The target is the thiol:disulfide interchange protein DsbD from the Telluria group, or possibly one domain of it.

Target sequence: MSFLSRTLVLPLVLCSLASSAGAVDDFLDPQAAFRFSARMADANTLEATWTIAEGYYMYRERFAFKADSAQLGAPHIPPGKMKFDETFNKEVEMYRHKVTIRVPVKAGGQYTLAATGQGCADKGLCYAPQTVTVQLSATGESAPRNKFGLPAAR

Starting nanobody, numbered sequentially along the chain like the target: QVQLQESGGGLVQAGGSLRLSCAASGSISTFFQTDWDRQAPGKQRELVATIFLGGSTYYADSVKGRFTISRDNAKNTVYLQMNSLKPEDTAVYYCNAFDPLSYTDPKFYWGQGTQVTVSS

Computed backbone of the complex, before any changes:
């Protein structure tokens, strides 16, 4: 006796072959990937903070500090994490999320801090070293002139 | 001690094309990464495209499908082919490169920039 021919006409579900165009997120701008801030912790210590976006990291050995109208001591950089880095093909010390560096400072008043840092994305893009400048004051008063003369804003 | 020199910028009508060149004074075969950045007046510098040592590429969303980065090791040159140009692409375009050499003394190289102006 006859086979019931089940012509199951499946509705053509047009599986949207929408490849997720743009599934790879853009890399962040350097200032968004590595955000810098600094403050005076006390009259003789500044705290420099790099806030690091998720999926990014910074290298210990690329942190540098310079100042106009102030004397800086050696930075106190906290221990980072050791990780094999394919970019440099070696184990390197790196930081994620946030790193706060304390720097001894001798200043008579207002000064300009220049801070340098460098990092990469986990997805492989490496950023050039970035230098950010911040105006700080060693006193609780607004922007006093430096101890050698008039204000050196430029 | 490698120097980078950009060329190929200029004035072009919207919808037009330009090819930028980044010529290096030495071998580019060890460059881990070569980037094209741009900076428009009053805006922050932004990454446009990257080519990595292994040949993989990256493009900012704003230029995907319109721009193509390529490398010619024999000519020590990296190119940016820019098609379907828009007024929003008007900027100074910079070439820069990263050669890791060693962890303690990696090298970053910078060009001087080339102006691209797209008129409506």
């Amino acid at each position: 006796m006859s086979f019931l021919s089940r012509t199951l006409v499946l509705p053509l579900v047009l599986c949207s072959l929408a490849s997720s165009a743009g599934a790879v997120d853009d890399f962040l701008d350097p200032q968004a990937a590595f955000r810098f801030s600094a403050r005076m912790a006390d009259a003789n210590t500044l705290e420099a903070t790099w806030t690091i976006a998720e999926g990014y990291y910074m290298y210990r050995e690329r942190f540098a500090f310079k100042a106009d109208s102030a004397q800086l001591g050696a930075p106190h950089i906290p221990p980072g994490k050791m990780k094999f880095d394919e970019t440099f093909n070696k184990e390197v010390e790196m930081y994620r999320h946030k790193v706060t560096i304390r720097v001894p400072v001798k200043a008579g008043g207002q000064y300009t801090l220049a801070a340098t840092g460098q990092g990469c994305a986990d997805k492989g893009l490496c950023y050039a070293p970035q230098t950010v400048t911040v105006q700080l004051s060693a006193t609780g008063e607004s922007a006093p002139r430096n101890k050698f003369g008039l204000p050196a804003a430029r | 001690q490698v120097q980078l020199q950009e060329s190929g910028g200029g004035l072009v009508q919207a919808g037009g094309s330009l090819r930028l060149s980044c010529a290096a004074s030495g071998s580019i075969s060890t460059f881990f990464q070569t980037d094209w950045d741009r900076q428009a007046p009053g805006k922050q510098r932004e990454l446009v495209a990257t080519i990595f040592l292994g040949g993989s590429t990256y493009y900012a969303d704003s230029v995907k499908g319109r721009f193509t980065i390529s490398r010619d090791n024999a000519k020590n040159t990296v190119y940016l082919q820019m098609n379907s140009l828009k007024p929003e692409d008007t900027a100074v375009y910079y070439c820069n490169a990263f050669d890791p050499l060693s962890y303690t003394d990696p090298k970053f190289y910078w060009g001087q920039g080339t102006q691209v102006t797209v008129s409506s």

All structures here are predictions, and the effect of each substitution is inferred from how a computed interface scores, with nothing measured.

The first variant combines F32->P in CDR1, Y58->N in CDR2 and Y103->E in CDR3, and it scores below the starting design. Neither sequence can be placed on the target with confidence, so there are no contacts to compare. Three aromatic side chains give way to a backbone-restricting proline, a small amide and an acid. This may remove surface useful for packing, but the decline cannot be assigned to any one position. The starting design remains the running best.

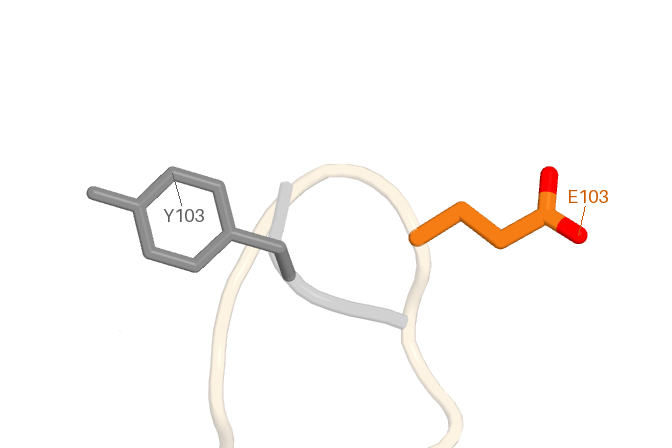
Y103->E, with the old binder laid onto the new pose and no target residue near enough to draw; in the close-ups, old side chains are gray, new ones orange and target residues blue. Dashes in these pictures mark polar contacts in a single prediction; the description keeps to bonds found in a majority of the models.

With F98->I alone, in CDR3, predicted binding is reduced. Isoleucine keeps the position hydrophobic but replaces a flat ring with a shorter, branched side chain. The binding mode is again uncertain before and after, so one can only infer that hydrophobicity is not enough here and that shape may matter. F98 stays.

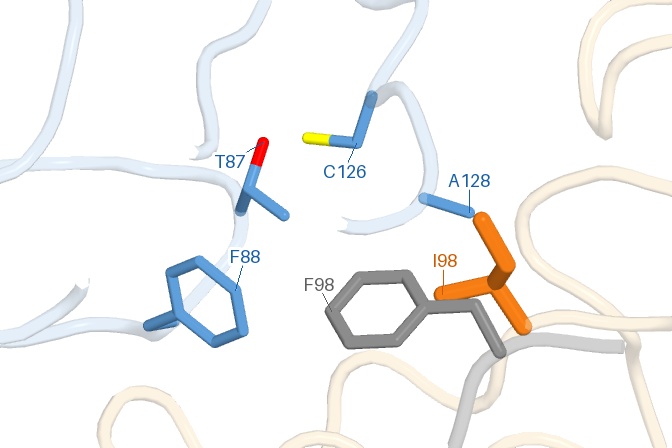
F98->I, shown with target residues T87, F88, C126 and A128.

The CDR1 substitution F32->Y is expected to help. The nanobody now adopts a well-defined position in the model, with Y32 lying against the target's T87 and G124 and forming a hydrogen bond to the G124 backbone. Tyrosine keeps the ring of phenylalanine and adds a hydroxyl, and glycine, having no side chain, leaves its backbone accessible to such a group. A directional bond of this kind plausibly helps to fix the binder's orientation. This variant becomes the running best.

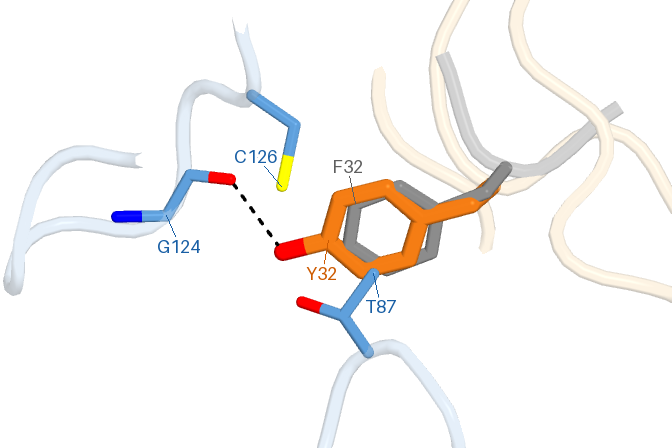
F32->Y, shown with target residues T87, G124 and C126.

Next comes F108->P in CDR3, which scores far below the running best. F108 rests on the target's Q118, A128 and P129, whereas the proline variant has no reliable placement at all. An aromatic face suits the small nonpolar surfaces of alanine and proline. Proline on the binder offers much less area to cover them, and it also restricts the backbone and removes an amide hydrogen. Either lost packing or a distorted loop could be responsible, and the substitution is dropped.

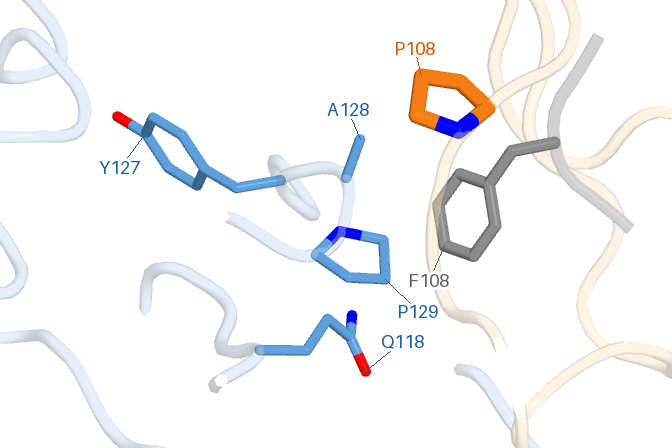
F108->P, with the variant laid onto the earlier design's pose beside target residues Q118, Y127, A128 and P129.

When T30->S in CDR1, L53->K in CDR2 and F108->W in CDR3 are made together, predicted binding is improved. Binder positions 30 and 53 have no consistent contact with the target either before or after. At position 108, the larger indole keeps A128 and P129, gives up Q118 and reaches C126 and Y127, so that it lies along a continuous stretch of target loop. Elsewhere, the binder's P100 loses contact with the target's T87. The tryptophan is the most visible candidate for the gain, although this variant alone cannot separate it from its companions. All three substitutions pass into the running best.

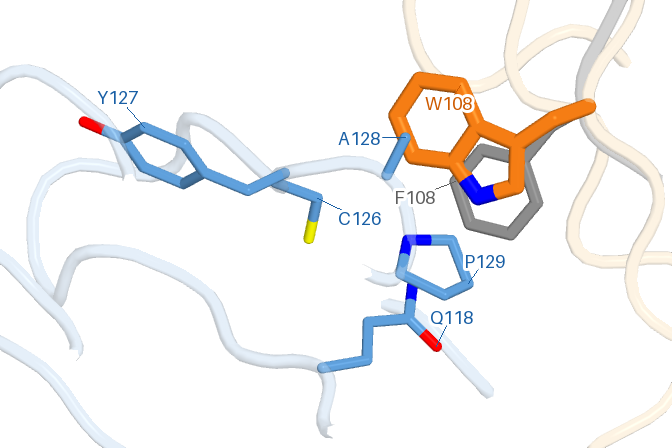
F108->W, shown with target residues Q118, C126, Y127, A128 and P129.

Predicted binding is much weaker after F98->H in CDR3. In the running best, F98 touches the target's T87, F88 and C126, bridging two separate loops; with histidine, the model no longer settles on a binding mode. Histidine is aromatic but smaller and more polar, and its ring nitrogens need hydrogen-bond partners that this largely nonpolar patch may not supply. Together with the isoleucine result, this suggests that the site favors a ring that is both flat and hydrophobic. Phenylalanine is retained.

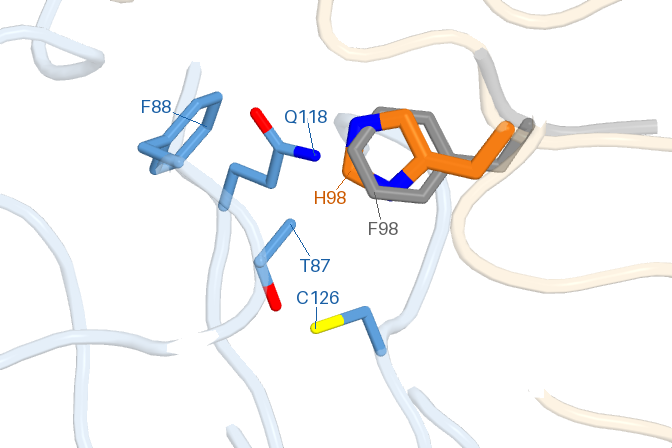
F98->H, shown with target residues T87, F88, Q118 and C126.

A variant carrying Y58->E in CDR2 with S102->H and Y103->T in CDR3 scores far below the running best. Its placement is uncertain, so only the old contacts offer guidance. The binder's Y58 lies against the target's F27, while S102 merely grazes F88. The binder's Y103 has a broad footprint, packing with target residues Y59, E61, R62, F88, K90 and V92 and making a backbone hydrogen bond with R62. Threonine could hardly cover that surface, and glutamate at 58 would put a negative charge near the target's acidic D25 and D26. Both are plausible costs, but neither is isolated, and none of the three substitutions is kept.

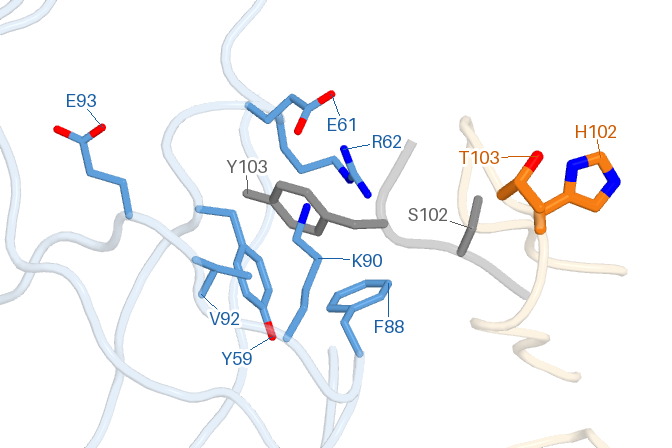
Y103->T and S102->H, with the variant laid onto the earlier design's pose beside target residues Y59, E61, R62, F88, K90, V92 and E93.

For P100->A in CDR3, predicted binding is essentially unchanged. The proline contacts the target's F88, and the alanine contacts both F88 and T87. A small nonpolar side chain of either kind appears to serve, and the loop does not seem to depend on proline's rigidity here. The added contact brings no clear advantage, so the running best keeps P100.

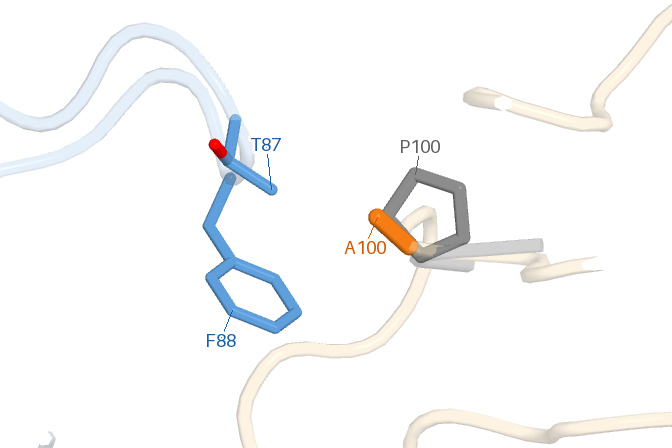
P100->A, shown with target residues T87 and F88.

Two positions along the same loop, S102->D scores about level with the running best. The serine has only a glancing contact with the target's F88, and the aspartate has no persistent partner. The position probably faces mostly toward solvent, where a charge can stay hydrated at little cost. The substitution is not carried forward.

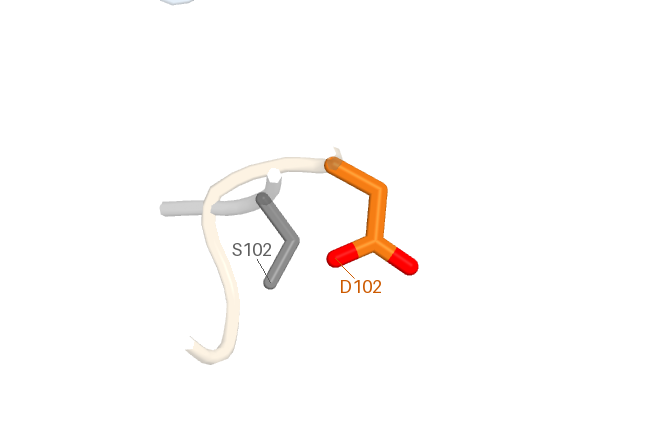
S102->D, with the old binder laid onto the new pose and no target residue near enough to draw.

Y59->F, in the binder's CDR2, likewise makes no appreciable difference to predicted binding. The tyrosine does not consistently touch the target, and the phenylalanine only brushes the target's D25. The binder's Y58 gains a contact with D25, while its Y103 loses the one with the target's own Y59. These small shifts suggest a peripheral position whose hydroxyl contributes little. The running best stays as it is.

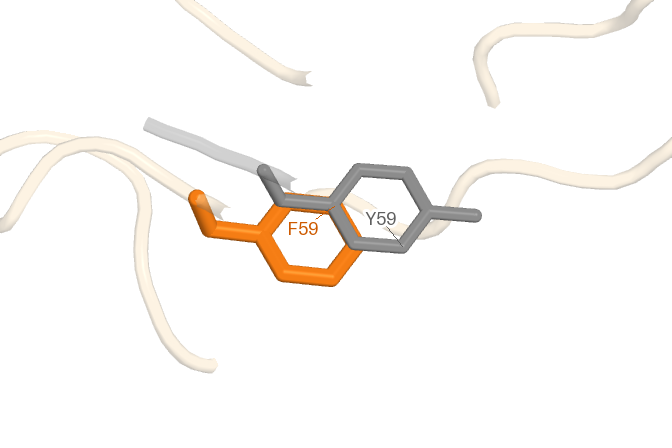
Y59->F on the binder, with no target residue near enough to draw.

The combination of Q33->M in CDR1, Y58->I in CDR2 and S102->I in CDR3 is expected to hurt considerably. The model cannot place this variant convincingly. In the running best, Q33 packs against the target's C126 and forms a hydrogen bond to its backbone. Methionine is similar in length but lacks the amide that suits such a bond. Isoleucine at 58 removes the ring that meets the target's F27, and isoleucine at 102 adds hydrophobic bulk to a probably exposed site. Any of these could contribute, and all three are discarded.

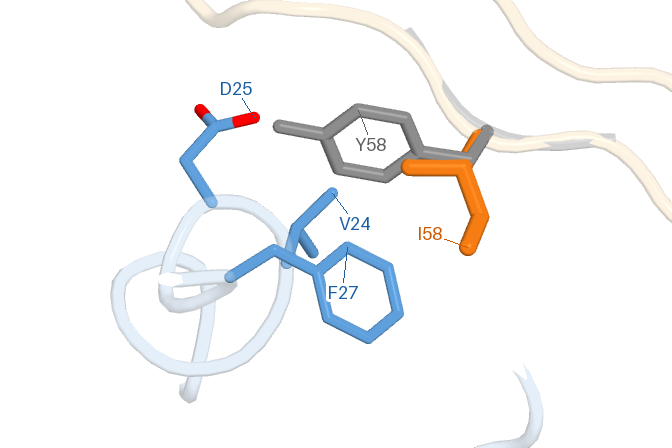
Y58->I, with the variant laid onto the earlier design's pose beside target residues V24, D25 and F27.

On its own, Q33->Y makes predicted binding much weaker. The glutamine's packing and hydrogen bond at the target's C126 give way to a complex with no dependable geometry. Tyrosine can form hydrogen bonds, but its hydroxyl sits at the end of a bulky, rigid ring and is unlikely to reach the same backbone group. The position seems to need a slim polar side chain, a reading also consistent with the methionine-containing variant. Q33 is kept.

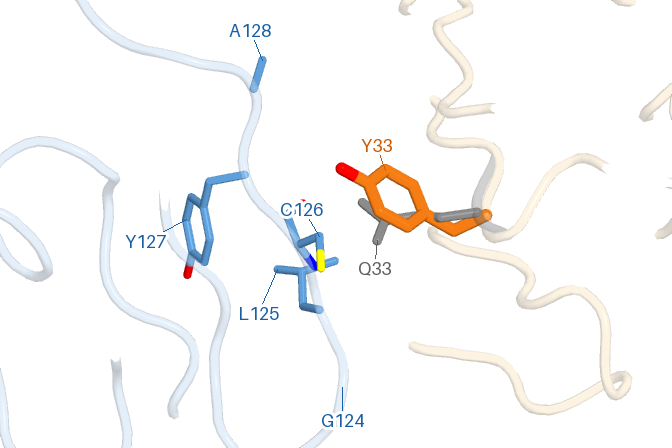
Q33->Y, with the variant laid onto the earlier design's pose beside target residues G124, L125, C126, Y127 and A128.

Another variant joins Y59->R in CDR2 to F98->W and Y103->S in CDR3, and predicted binding is sharply reduced. No trustworthy binding mode remains. The binder's Y59 has no regular target partner to lose, but the other two positions are deeply involved. Tryptophan may be too large for the space F98 occupies among the target's T87, F88 and C126, and serine removes nearly all of the side chain that Y103 spreads between R62, F88, K90 and their neighbors. The individual effects cannot be separated, and the running best is retained.

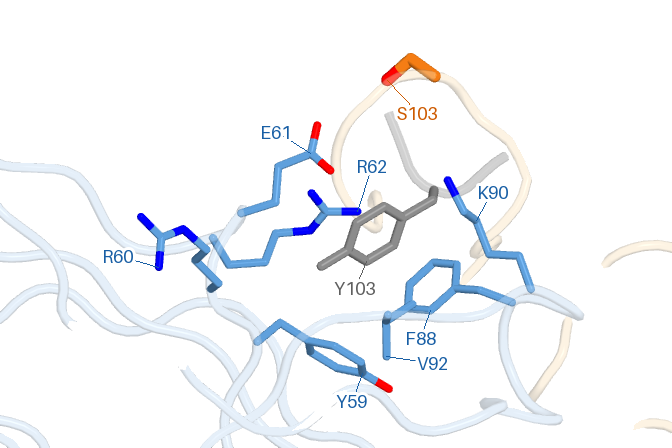
Y103->S, with the variant laid onto the earlier design's pose beside target residues Y59, R60, E61, R62, F88, K90 and V92.

The CDR2 substitution F52->Y scores far below the running best. F52 sits against the target's G124 and L125, and with tyrosine the placement of the whole nanobody becomes uncertain. The only addition is a hydroxyl, which may crowd the loop or be buried without a partner. The same chemical change is expected to help at binder position 32, where the model finds a backbone hydrogen bond, so the value of a hydroxyl appears to depend on what lies at the ring's tip. F52 stays.

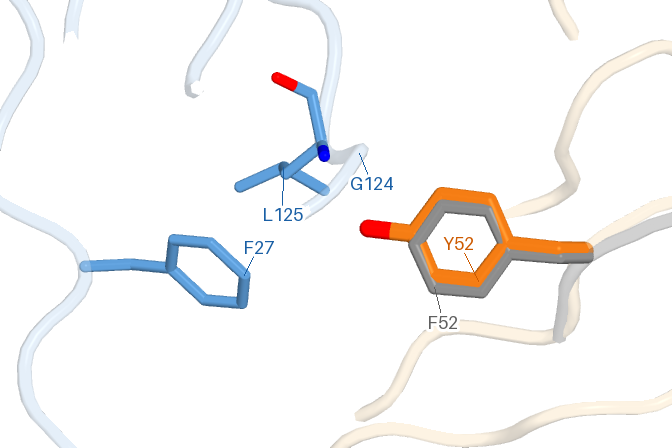
F52->Y, with the variant laid onto the earlier design's pose beside target residues F27, G124 and L125.

Reverting the CDR3 tryptophan with W108->F is expected to hurt. The phenylalanine touches the target's Q118, Y127, A128 and P129, but it lacks the contact that tryptophan makes with C126. Because S30 and K53 remain in the binder, this variant isolates position 108 and supports a role for tryptophan in the earlier gain. The broader ring probably covers this loop more fully, in keeping with the large predicted loss for proline. W108 is retained.

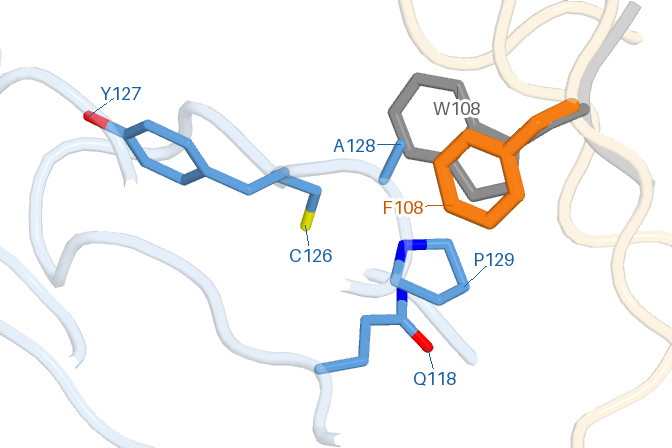
W108->F, shown with target residues Q118, C126, Y127, A128 and P129.

With L101->S in CDR3, predicted binding is stronger. Neither side chain makes lasting contact with the target. The binder's P100 regains the target's T87, while its Y103 loses the target's Y59, an exchange that does not clearly explain the gain. A small polar residue may suit an exposed position better than leucine, or may let the loop settle differently. The substitution is carried forward.

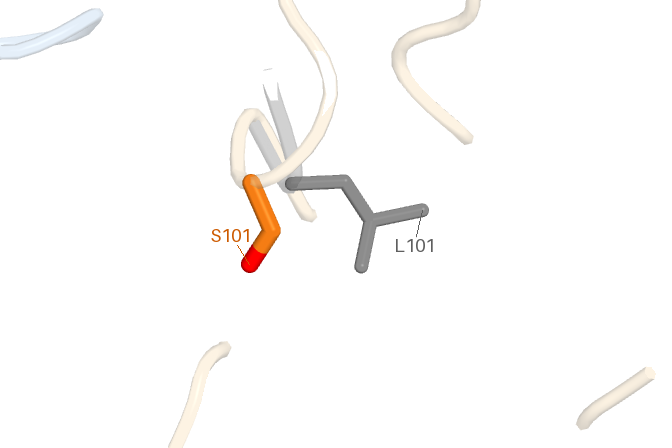
L101->S, with no target residue near enough to draw.

This variant is the best overall. It carries T30->S, F32->Y, L53->K, L101->S and F108->W, scores far above the starting design and has a confidently predicted interface.

Final sequence: QVQLQESGGGLVQAGGSLRLSCAASGSISSFYQTDWDRQAPGKQRELVATIFKGGSTYYADSVKGRFTISRDNAKNTVYLQMNSLKPEDTAVYYCNAFDPSSYTDPKWYWGQGTQVTVSS

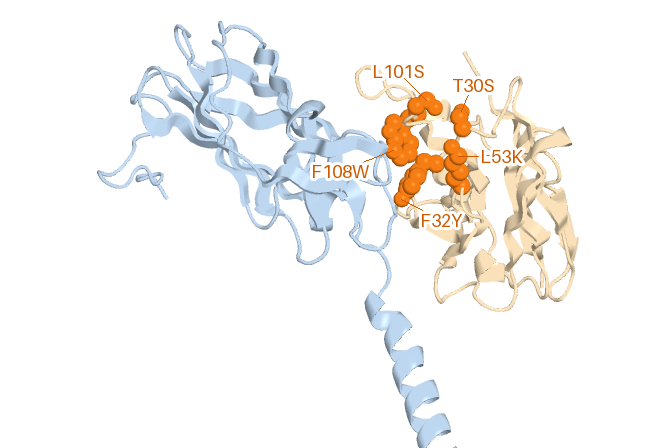
The final complex, with the target in pale blue, the binder in pale orange and the side chains that differ from the start as orange spheres.

The predictions favor a binder that engages the target loop from G124 to P129 together with the loop carrying T87 and F88. On the binder, this calls for a tyrosine at 32 and a slim glutamine at 33 to bond with the target backbone, phenylalanine at 52 against G124 and L125, phenylalanine at 98 bridging the two loops, and tryptophan at 108 along C126 to P129. Binder Y103, packed between the target's R62, F88 and K90, and binder Y58, which meets F27 and forms a hydrogen bond to D26 in the final model, also look worth keeping, although neither is changed alone. The binder's L47 and T50 against L125, P106 against R62 and F88, and W110 against A128 add untested support.

There is more latitude at the binder's edges, where position 100 accepts proline or alanine, 102 serine or aspartate, and 59 tyrosine or phenylalanine, while 101 favors serine over leucine. The predictions argue against a bulky ring at 33, a hydroxyl on the ring at 52, a branched or polar replacement at 98, and a smaller side chain at 108, especially proline.